# Designing a minibinder against a peptidase inhibitor

The target is a peptidase inhibitor from *Streptomyces abyssalis*, or possibly one domain of it.

Target sequence: MPASAQAAPVSQSPAVKAQQAQPSADAAAKGYKRCPKGYFCLFTGKNGKGAMARFKRGAHDLGDFGMDNSATSVWNRTSKYVKVYRKTNYRGYMGYFSPGAGGTMKKADNKISSLKVAR

Starting minibinder: MKVYSMLIRKGKNYIRVTAKYDEKKGDYKKVIIEYYTPDEGFQQLIADGKEAKRYKKEVEKIIKLAKKQ

Backbone model:
């Protein structure tokens, strides 16, 4: 099967580029290490601190956890791209996180309301 | 210390809450909220200590819902 290209979000939604950074080894050993392999994780504090939420394939409304507009750092421990959205139900695309990407967000800080892990 | 452990199943979806409530202080000390849907899969929030307080409203909403099933 030809790859229809990985879910490279650049060609589909040019509005906001991904917030990309690798967690430092020290940060990953502390707060970030709570994020299990295979999950996308959101944290309410910087550098993997605060409350943590983890997601296998997505979340249409982070408000279900009281986490809408609350995430300050992230870590994508999936092998897939993860798209993040300013509004619920996958509206208001903000960008993506590549596999392994994470860190404390600047532009997306406290603005994520839904997310979808690529297939 | 009071412990809640409740499951709500509705069709293919489920919600689970596990929470530790400190009766002396009147606040939650640990909160775990889990959601599952076929489309989105497993979703889980874990909050401990001071962070757990932030989720009192969500926890109590789920507990009330579970008591109605």
């Amino acid at each position: 099967m030809p790859a229809s290209a990985q879910a490279a979000p650049v060609s589909q939604s040019p509005a906001v580029k991904a917030q990309q950074a690798q967690p430092s080894a020290d940060a990953a050993a502390k707060g970030y290490k709570r994020c299990p392999k295979g999950y996308f994780c959101l944290f309410t504090g910087k550098n993997g601190k605060g409350a943590m939420a983890r997601f296998k394939r997505g979340a249409h409304d982070l408000g279900d956890f009281g986490m809408d507009n609350s995430a300050t750092s992230v870590w994508n421990r999936t092998s897939k791209y993860v798209k993040v959205y300013r509004k619920t139900n996958y509206r208001g695309y903000m960008g993506y996180f590549s596999p392994g990407a994470g860190g404390t967000m600047k532009k997306a800080d406290n603005k994520i309301s839904s997310l979808k892990v690529a297939r | 210390m009071k412990v809640y452990s409740m499951l709500i199943r509705k069709g293919k979806n489920y919600i689970r809450v596990t929470a530790k409530y400190d009766e002396k202080k009147g606040d939650y000390k640990k909160v775990i909220i889990e959601y599952y849907t076929p489309d989105e899969g497993f979703q889980q929030l874990i909050a401990d200590g001071k962070e757990a307080k932030r989720y009192k409203k969500e926890v109590e909403k789920i507990i009330k819902l579970a008591k109605k099933q």

All structures here are predicted, and every effect on binding is judged from those predictions rather than measured.

## The fourth strand and its neighbours

The first mutant combines E40H, A47L and R54Y. On the binder's fourth strand, E40 pairs its backbone with target R57 and G58, lies against G58, A59 and H60, and hydrogen-bonds to H60 and Y90. Binder A47 grazes target A51, and binder R54, in a loop, hydrogen-bonds to target T44. Do these substitutions help or harm binding?

They are predicted to harm it greatly compared with the reference, meaning the best design so far, here the starting one. No reliable bound arrangement emerges. Disturbing E40's network is a plausible cause, though the substitutions cannot be separated.

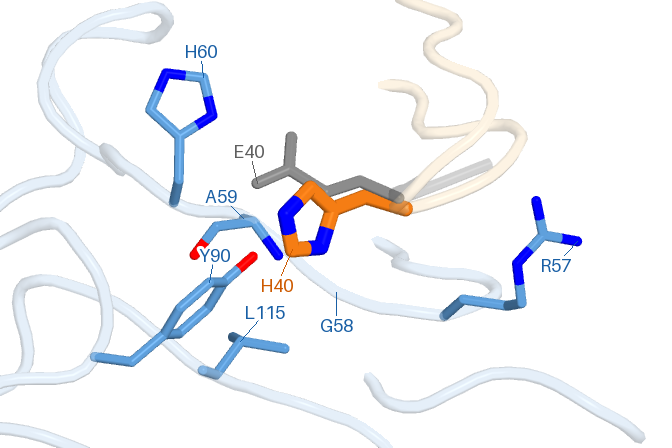
E40H laid onto the reference pose near target R57, G58, A59, H60 and Y90, with the old side chain gray, the new one orange and target residues blue. Only one of the repeated predictions is pictured each time, with dashes for its possible hydrogen bonds; the description keeps to bonds found in a majority of the models.

The next mutant carries I33L, Y35K and D39N. On the binder's third strand, I33 and Y35 rest against target F65, and Y35 also touches target D64 and hydrogen-bonds to its backbone. Binder loop residue D39 brushes target R57. Is this a gain, a loss or neutral?

The prediction is neutral, so the reference stays. L33 and K35 both reach F65, K35 forms a salt bridge with D64, and N39 remains peripheral. The substitutions may each matter little, or they may cancel.

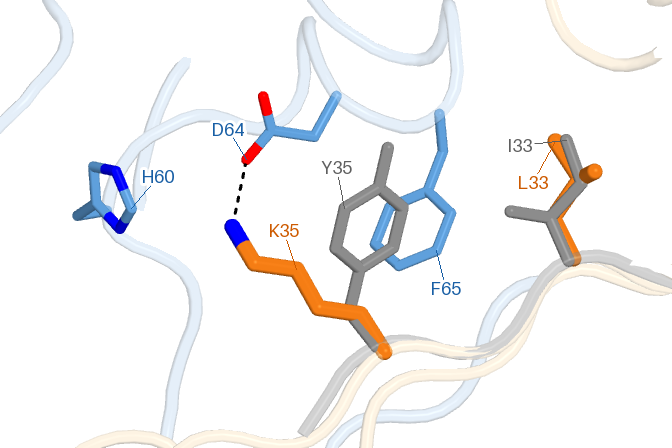
Y35K and I33L beside target H60, D64 and F65.

Are E40P, Q43H and E58Q together favourable or unfavourable? Besides E40 and its network, they replace binder Q43, which lies against target F55, A59 and F65, and the binder's helical E58, which touches target F65 and G66.

They are predicted to be strongly unfavourable. H43 and Q58 keep the old contacts, and H43 adds a hydrogen bond to the target's G58 backbone, but P40 makes no hydrogen bonds. Proline lacks both a backbone NH and a polar side chain, making it the likeliest culprit.

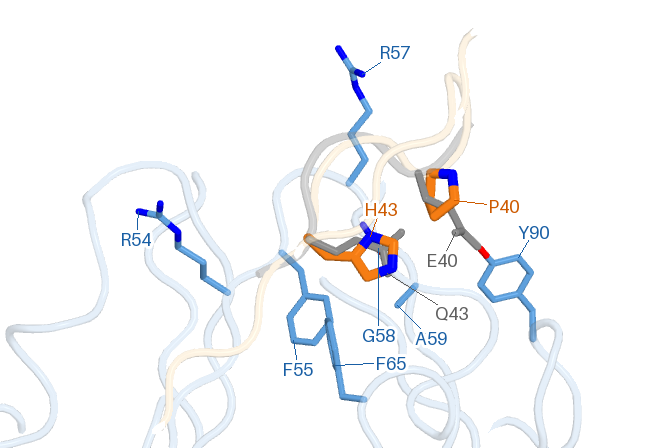
E40P and Q43H with target F55, R57, G58, A59, F65 and Y90.

Binder E51 sits in the loop after the fourth strand and touches only target G50. What does E51P alone do to complex formation?

Complex formation is predicted to be heavily disfavoured, and the binder finds no convincing placement. So modest a contact hardly explains this. Proline's rigid backbone may distort the loop that presents binder R54 and Y55.

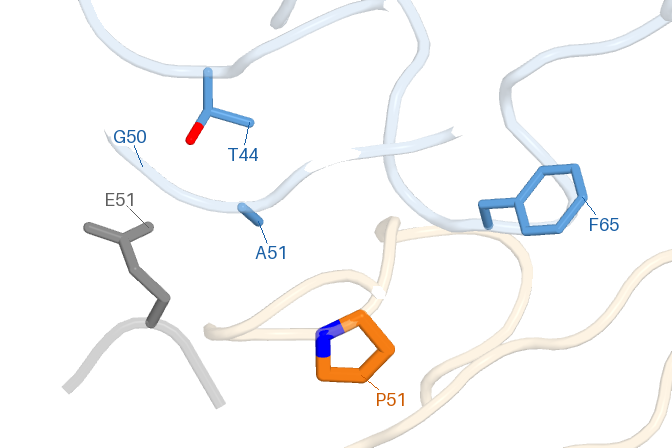
E51P laid onto the reference pose near target T44, G50, A51 and F65.

Now take L45Q, I46V and R54Y. Binder L45 nestles against target F65 and M67, I46 pairs its backbone with target M52, and binder R54 bonds to target T44. Does this set help or harm?

It harms predicted binding severely, leaving the docking uncertain. A polar glutamine probably suits the greasy F65 and M67 surface poorly. However, R54Y also appears in the first mutant and could contribute to both losses.

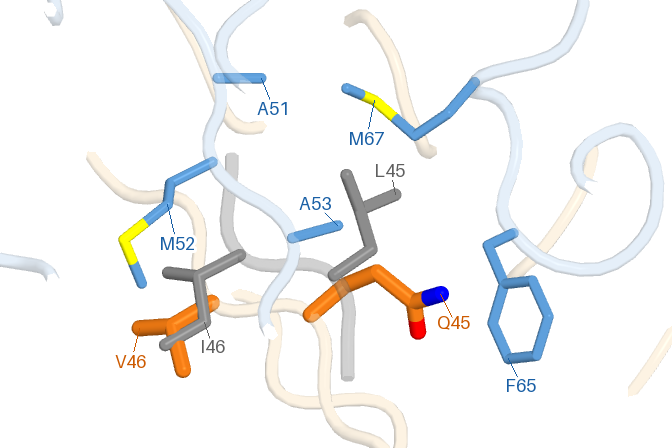
L45Q and I46V near target M52, A53, F65 and M67.

Another mutant joins E40F, G41I and R54K. It replaces the hydrogen-bonding side chains of binder E40 and R54, along with binder G41, which just reaches target R57. Gain, loss or neutral?

A large loss is predicted, again without a dependable pose. Phenylalanine cannot reproduce glutamate's side-chain hydrogen bonds, and isoleucine may crowd a spot where glycine fits, but neither is tested alone.

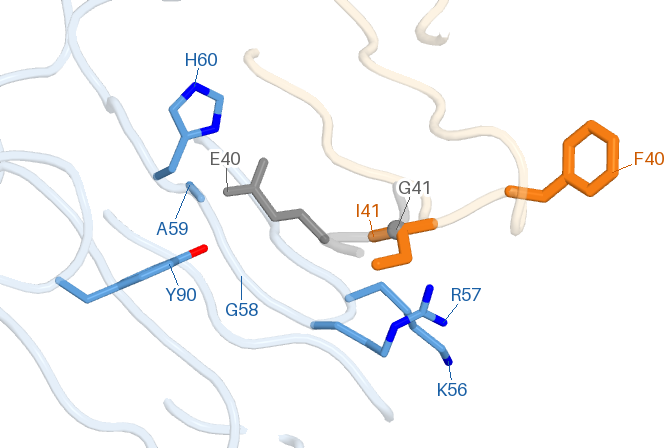
E40F and G41I laid onto the reference pose beside target K56, R57, G58, A59, H60 and Y90.

## Around target D64 and F65

Y35K now appears by itself, removing the tyrosine that touches target F65 and bonds to the backbone of target D64. Is it favourable or unfavourable?

It is predicted to be favourable, and this mutant becomes the reference. K35 forms a salt bridge with D64 while still lying against F65, although binder E58 loses touch with F65. Lysine seems to suit both neighbours, offering a positive tip to the acid and a hydrocarbon stem to the ring. Its earlier companions, I33L and D39N, apparently masked the benefit.

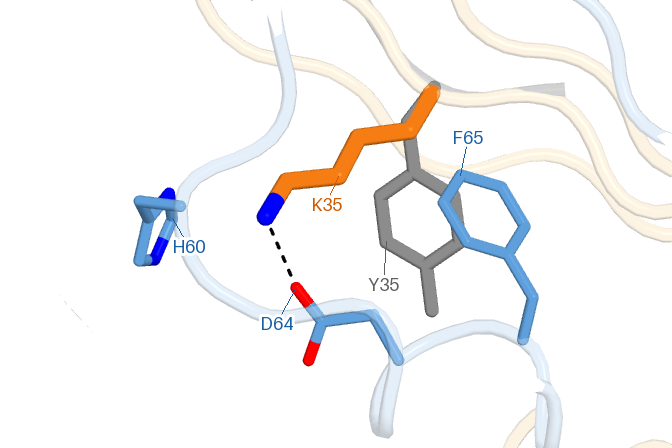
Y35K with target H60, D64 and F65.

How does complex formation respond to K35H, E40F and I46A? These replace the binder's new salt-bridging lysine, its glutamate by target H60 and Y90, and the isoleucine whose backbone pairs with target M52.

It is predicted to be strongly disfavoured, with no trustworthy bound structure. Histidine is mostly uncharged at neutral pH, phenylalanine has no polar tip, and alanine favours strands less than isoleucine does. Any of these could matter.

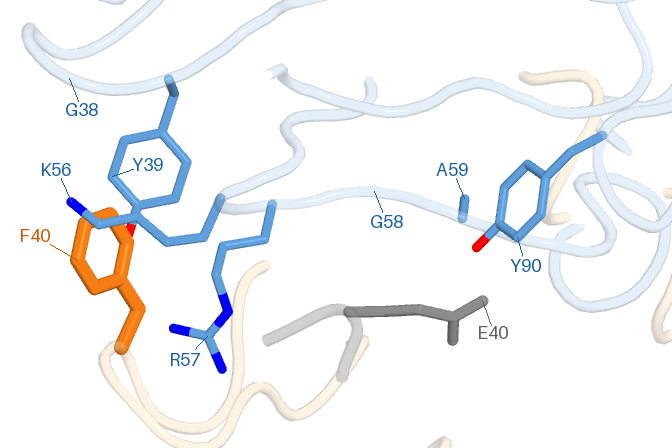
E40F laid onto the reference pose near target R57, G58, A59 and Y90.

Consider I15T, E51D and Y55F. Binder I15, on the second strand, has no lasting contact with the target. In the binder's loop, E51 touches target G50, and Y55 lies against target A51, F65 and G66. Do the substitutions help or harm?

They are predicted to help, and all three pass into the new reference. T15 stays out of the interface, D51 adds contact with target A51, and binder F55 additionally reaches target M67. Binder R54 now hydrogen-bonds to target S70, and E58 regains F65. Shedding tyrosine's hydroxyl may let the ring settle into this nonpolar patch, though the credit belongs to the set.

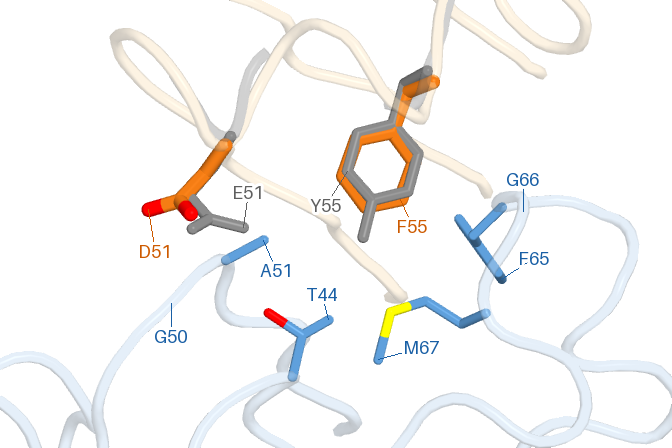
Y55F and E51D with target G50, A51, F65, G66 and M67.

D51E alone reverses one of those substitutions, replacing the aspartate that touches target G50 and A51. Is that a gain, a loss or neutral?

It is neutral in the prediction, and D51 is kept. E51 touches only G50, binder R54 loses its bond to S70, and binder L45 picks up target A53. Either acid evidently serves, which suggests that the preceding gain owes more to Y55F or I15T.

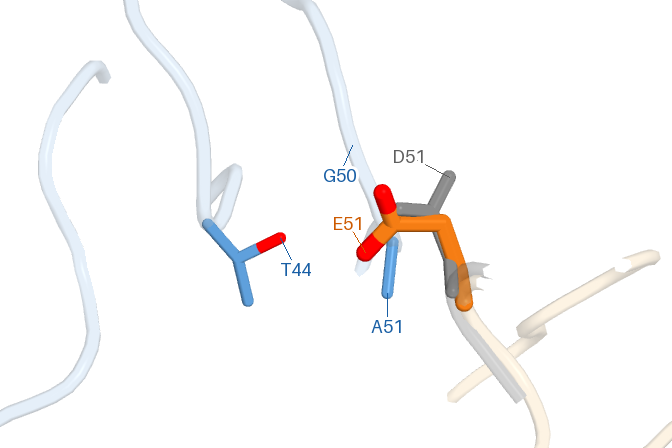
D51E near target T44, G50 and A51.

## Along the paired strands

Binder Q44 pairs its backbone with target R54, leans on that residue and also hydrogen-bonds to it through its side chain. Is Q44M favourable or unfavourable?

Neither; predicted binding is about the same, and Q44 stays. Methionine gives up the side-chain hydrogen bond but preserves the backbone pairing and the packing, so that bond looks dispensable.

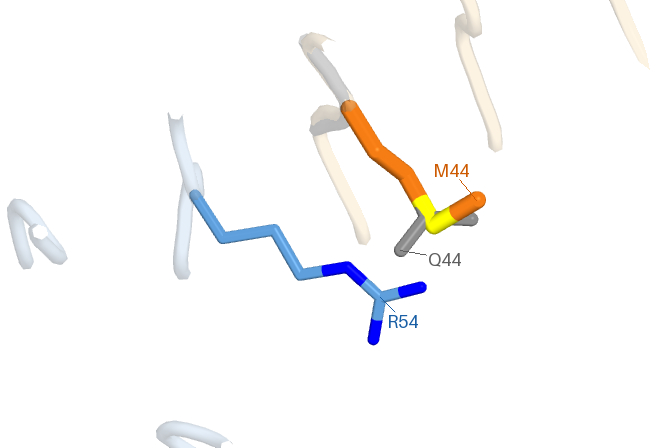
Q44M beside target R54.

What happens to complex formation with D39L, L45E and I46Q? Binder D39 skims target R57, L45 covers target F65 and M67, and I46 pairs with target M52.

It is predicted to be sharply disfavoured. L39 remains marginal and Q46 keeps the backbone pairing, but E45 touches A53 and F65 without reaching M67. Binder E58 also leaves F65, while Q43 gains a bond to the target's G58 backbone. Placing a charge against a hydrophobic patch is the probable cost, echoing the mutant with L45Q.

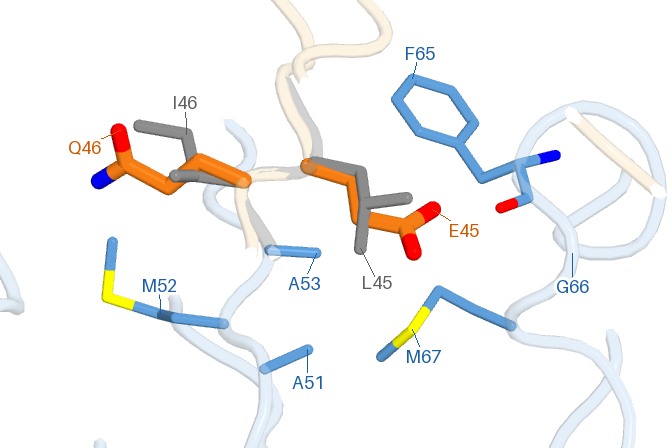
L45E and I46Q with target M52, A53, F65 and M67.

Q44H puts a ring in place of the binder glutamine that pairs with and bonds to target R54. Does it help or harm?

Neither, really, according to the prediction, so the reference is unchanged. H44 keeps the same kinds of contact with R54, although binder F42 slips away from target Y39. Position 44 seems to depend more on its backbone than on a particular side chain.

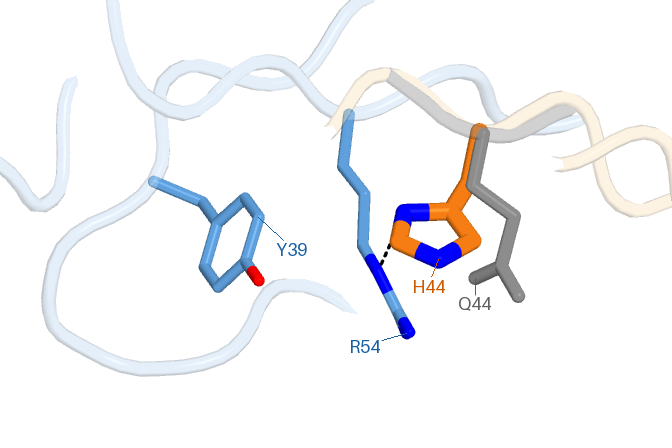
Q44H with target Y39 and R54.

Y36A, E40D and Q44N all shorten binder side chains. Y36, on the third strand, only grazes target R57, E40 engages target R57 through H60 as well as Y90, and Q44 faces target R54. Gain, loss or neutral?

The prediction is a loss. A36 has no steady contact, and N44 preserves glutamine's interactions. D40 still hydrogen-bonds to H60 and Y90, but loses the backbone bond to R57 and the packing against H60. The shorter acid may strain the strand pairing, though removing Y36 could also count.

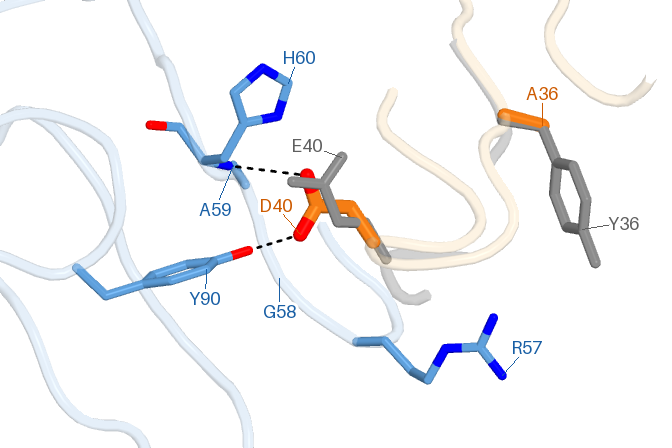
E40D and Y36A near target R57, G58, A59, H60 and Y90.

Are K35Q, Y36R and I46M favourable or unfavourable? Binder K35 bridges to target D64 and touches F65, Y36 brushes target R57, and I46 pairs with target M52.

They are predicted to be unfavourable. Q35 keeps F65 but loses the salt bridge, and R36 makes no lasting contact. M46 maintains the pairing, and binder F42 gains contact with target R54. The missing charge at 35 is the most natural explanation, given what Y35K does alone.

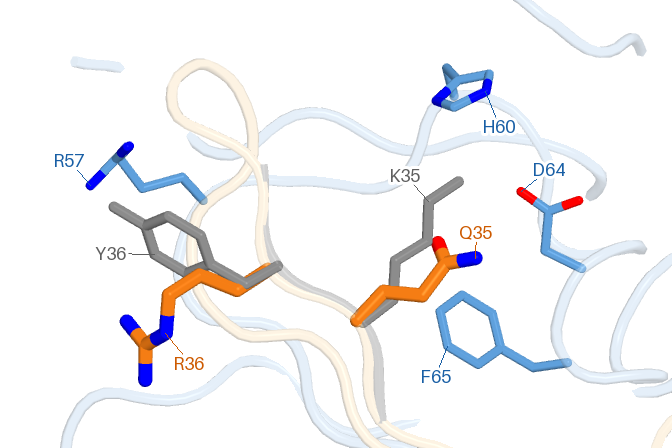
K35Q and Y36R with target R57, H60, D64 and F65.

Next come E40R, Q44M and R54K. Binder E40 bonds to target H60 and Y90, Q44 bonds to target R54, and the binder's own R54 touches target T44 and bonds to S70. How is complex formation affected?

It is predicted to be disfavoured. R40 retains the backbone pairing and a bond to H60, but loses those to Y90 and the H60 backbone. M44 lacks its side-chain bond, and K54 has no steady contact. Binder F42 and Q43 also lose target Y39 and A59, respectively. Since Q44M alone looks neutral, E40R, R54K or both are probably responsible.

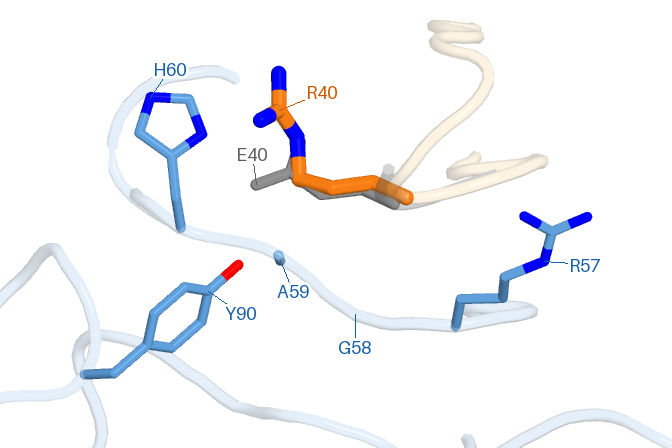
E40R with target R57, G58, A59, H60 and Y90.

D39Y, L45V and I46F change the binder's aspartate at the fringe of target R57, its leucine on target F65 and M67, and its isoleucine opposite target M52. Do they help or harm?

They harm predicted binding, despite several new contacts. Binder Y39 makes a backbone bond to target R57 and touches Y90, F46 lies against target M52 and R54, and Q43 reaches target G58. However, V45 touches A53 and F65 but misses M67, and binder F42 loses target Y39. Valine may be too short for this patch, and added contacts elsewhere need not compensate.

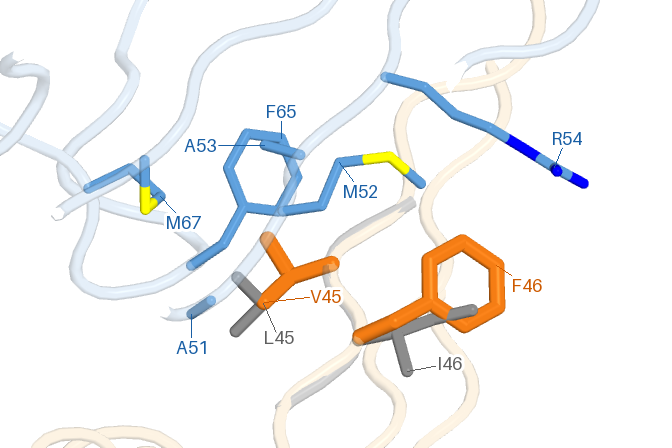
L45V and I46F with target M52, A53, R54, F65 and M67.

## What this target wants from a binder

The best design overall carries I15T, Y35K, E51D and Y55F. It has a confidently modelled interface and is predicted to bind better than the starting design.

Its sequence is: MKVYSMLIRKGKNYTRVTAKYDEKKGDYKKVIIEKYTPDEGFQQLIADGKDAKRFKKEVEKIIKLAKKQ

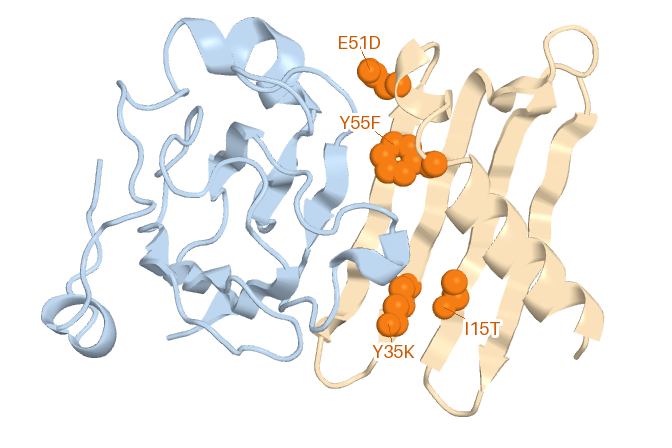
The whole final complex, with the target pale blue, the binder pale orange and side chains that differ from the start as orange spheres.

The predictions favour a binder strand whose backbone, at positions 40, 42, 44 and 46, pairs with the target from G58 back to M52. Glutamate appears best suited to position 40, where it bonds to target H60 and Y90. Every mutant replacing it fares worse, though always alongside other substitutions. Position 44 accepts glutamine, methionine or histidine.

Around target F65, gathered binder residues I33, K35, Q43, L45, F55 and E58 provide the packing. The predictions favour lysine at 35 to pair with target D64, leucine at 45 to reach target M67, and probably phenylalanine at 55. In the binder's loop, either acid serves at 51, and arginine is the safest choice at 54.

They argue against proline at 51 and, less directly because the substitutions come in groups, against proline at 40, an uncharged residue at 35, and polar, charged or shorter side chains at 45.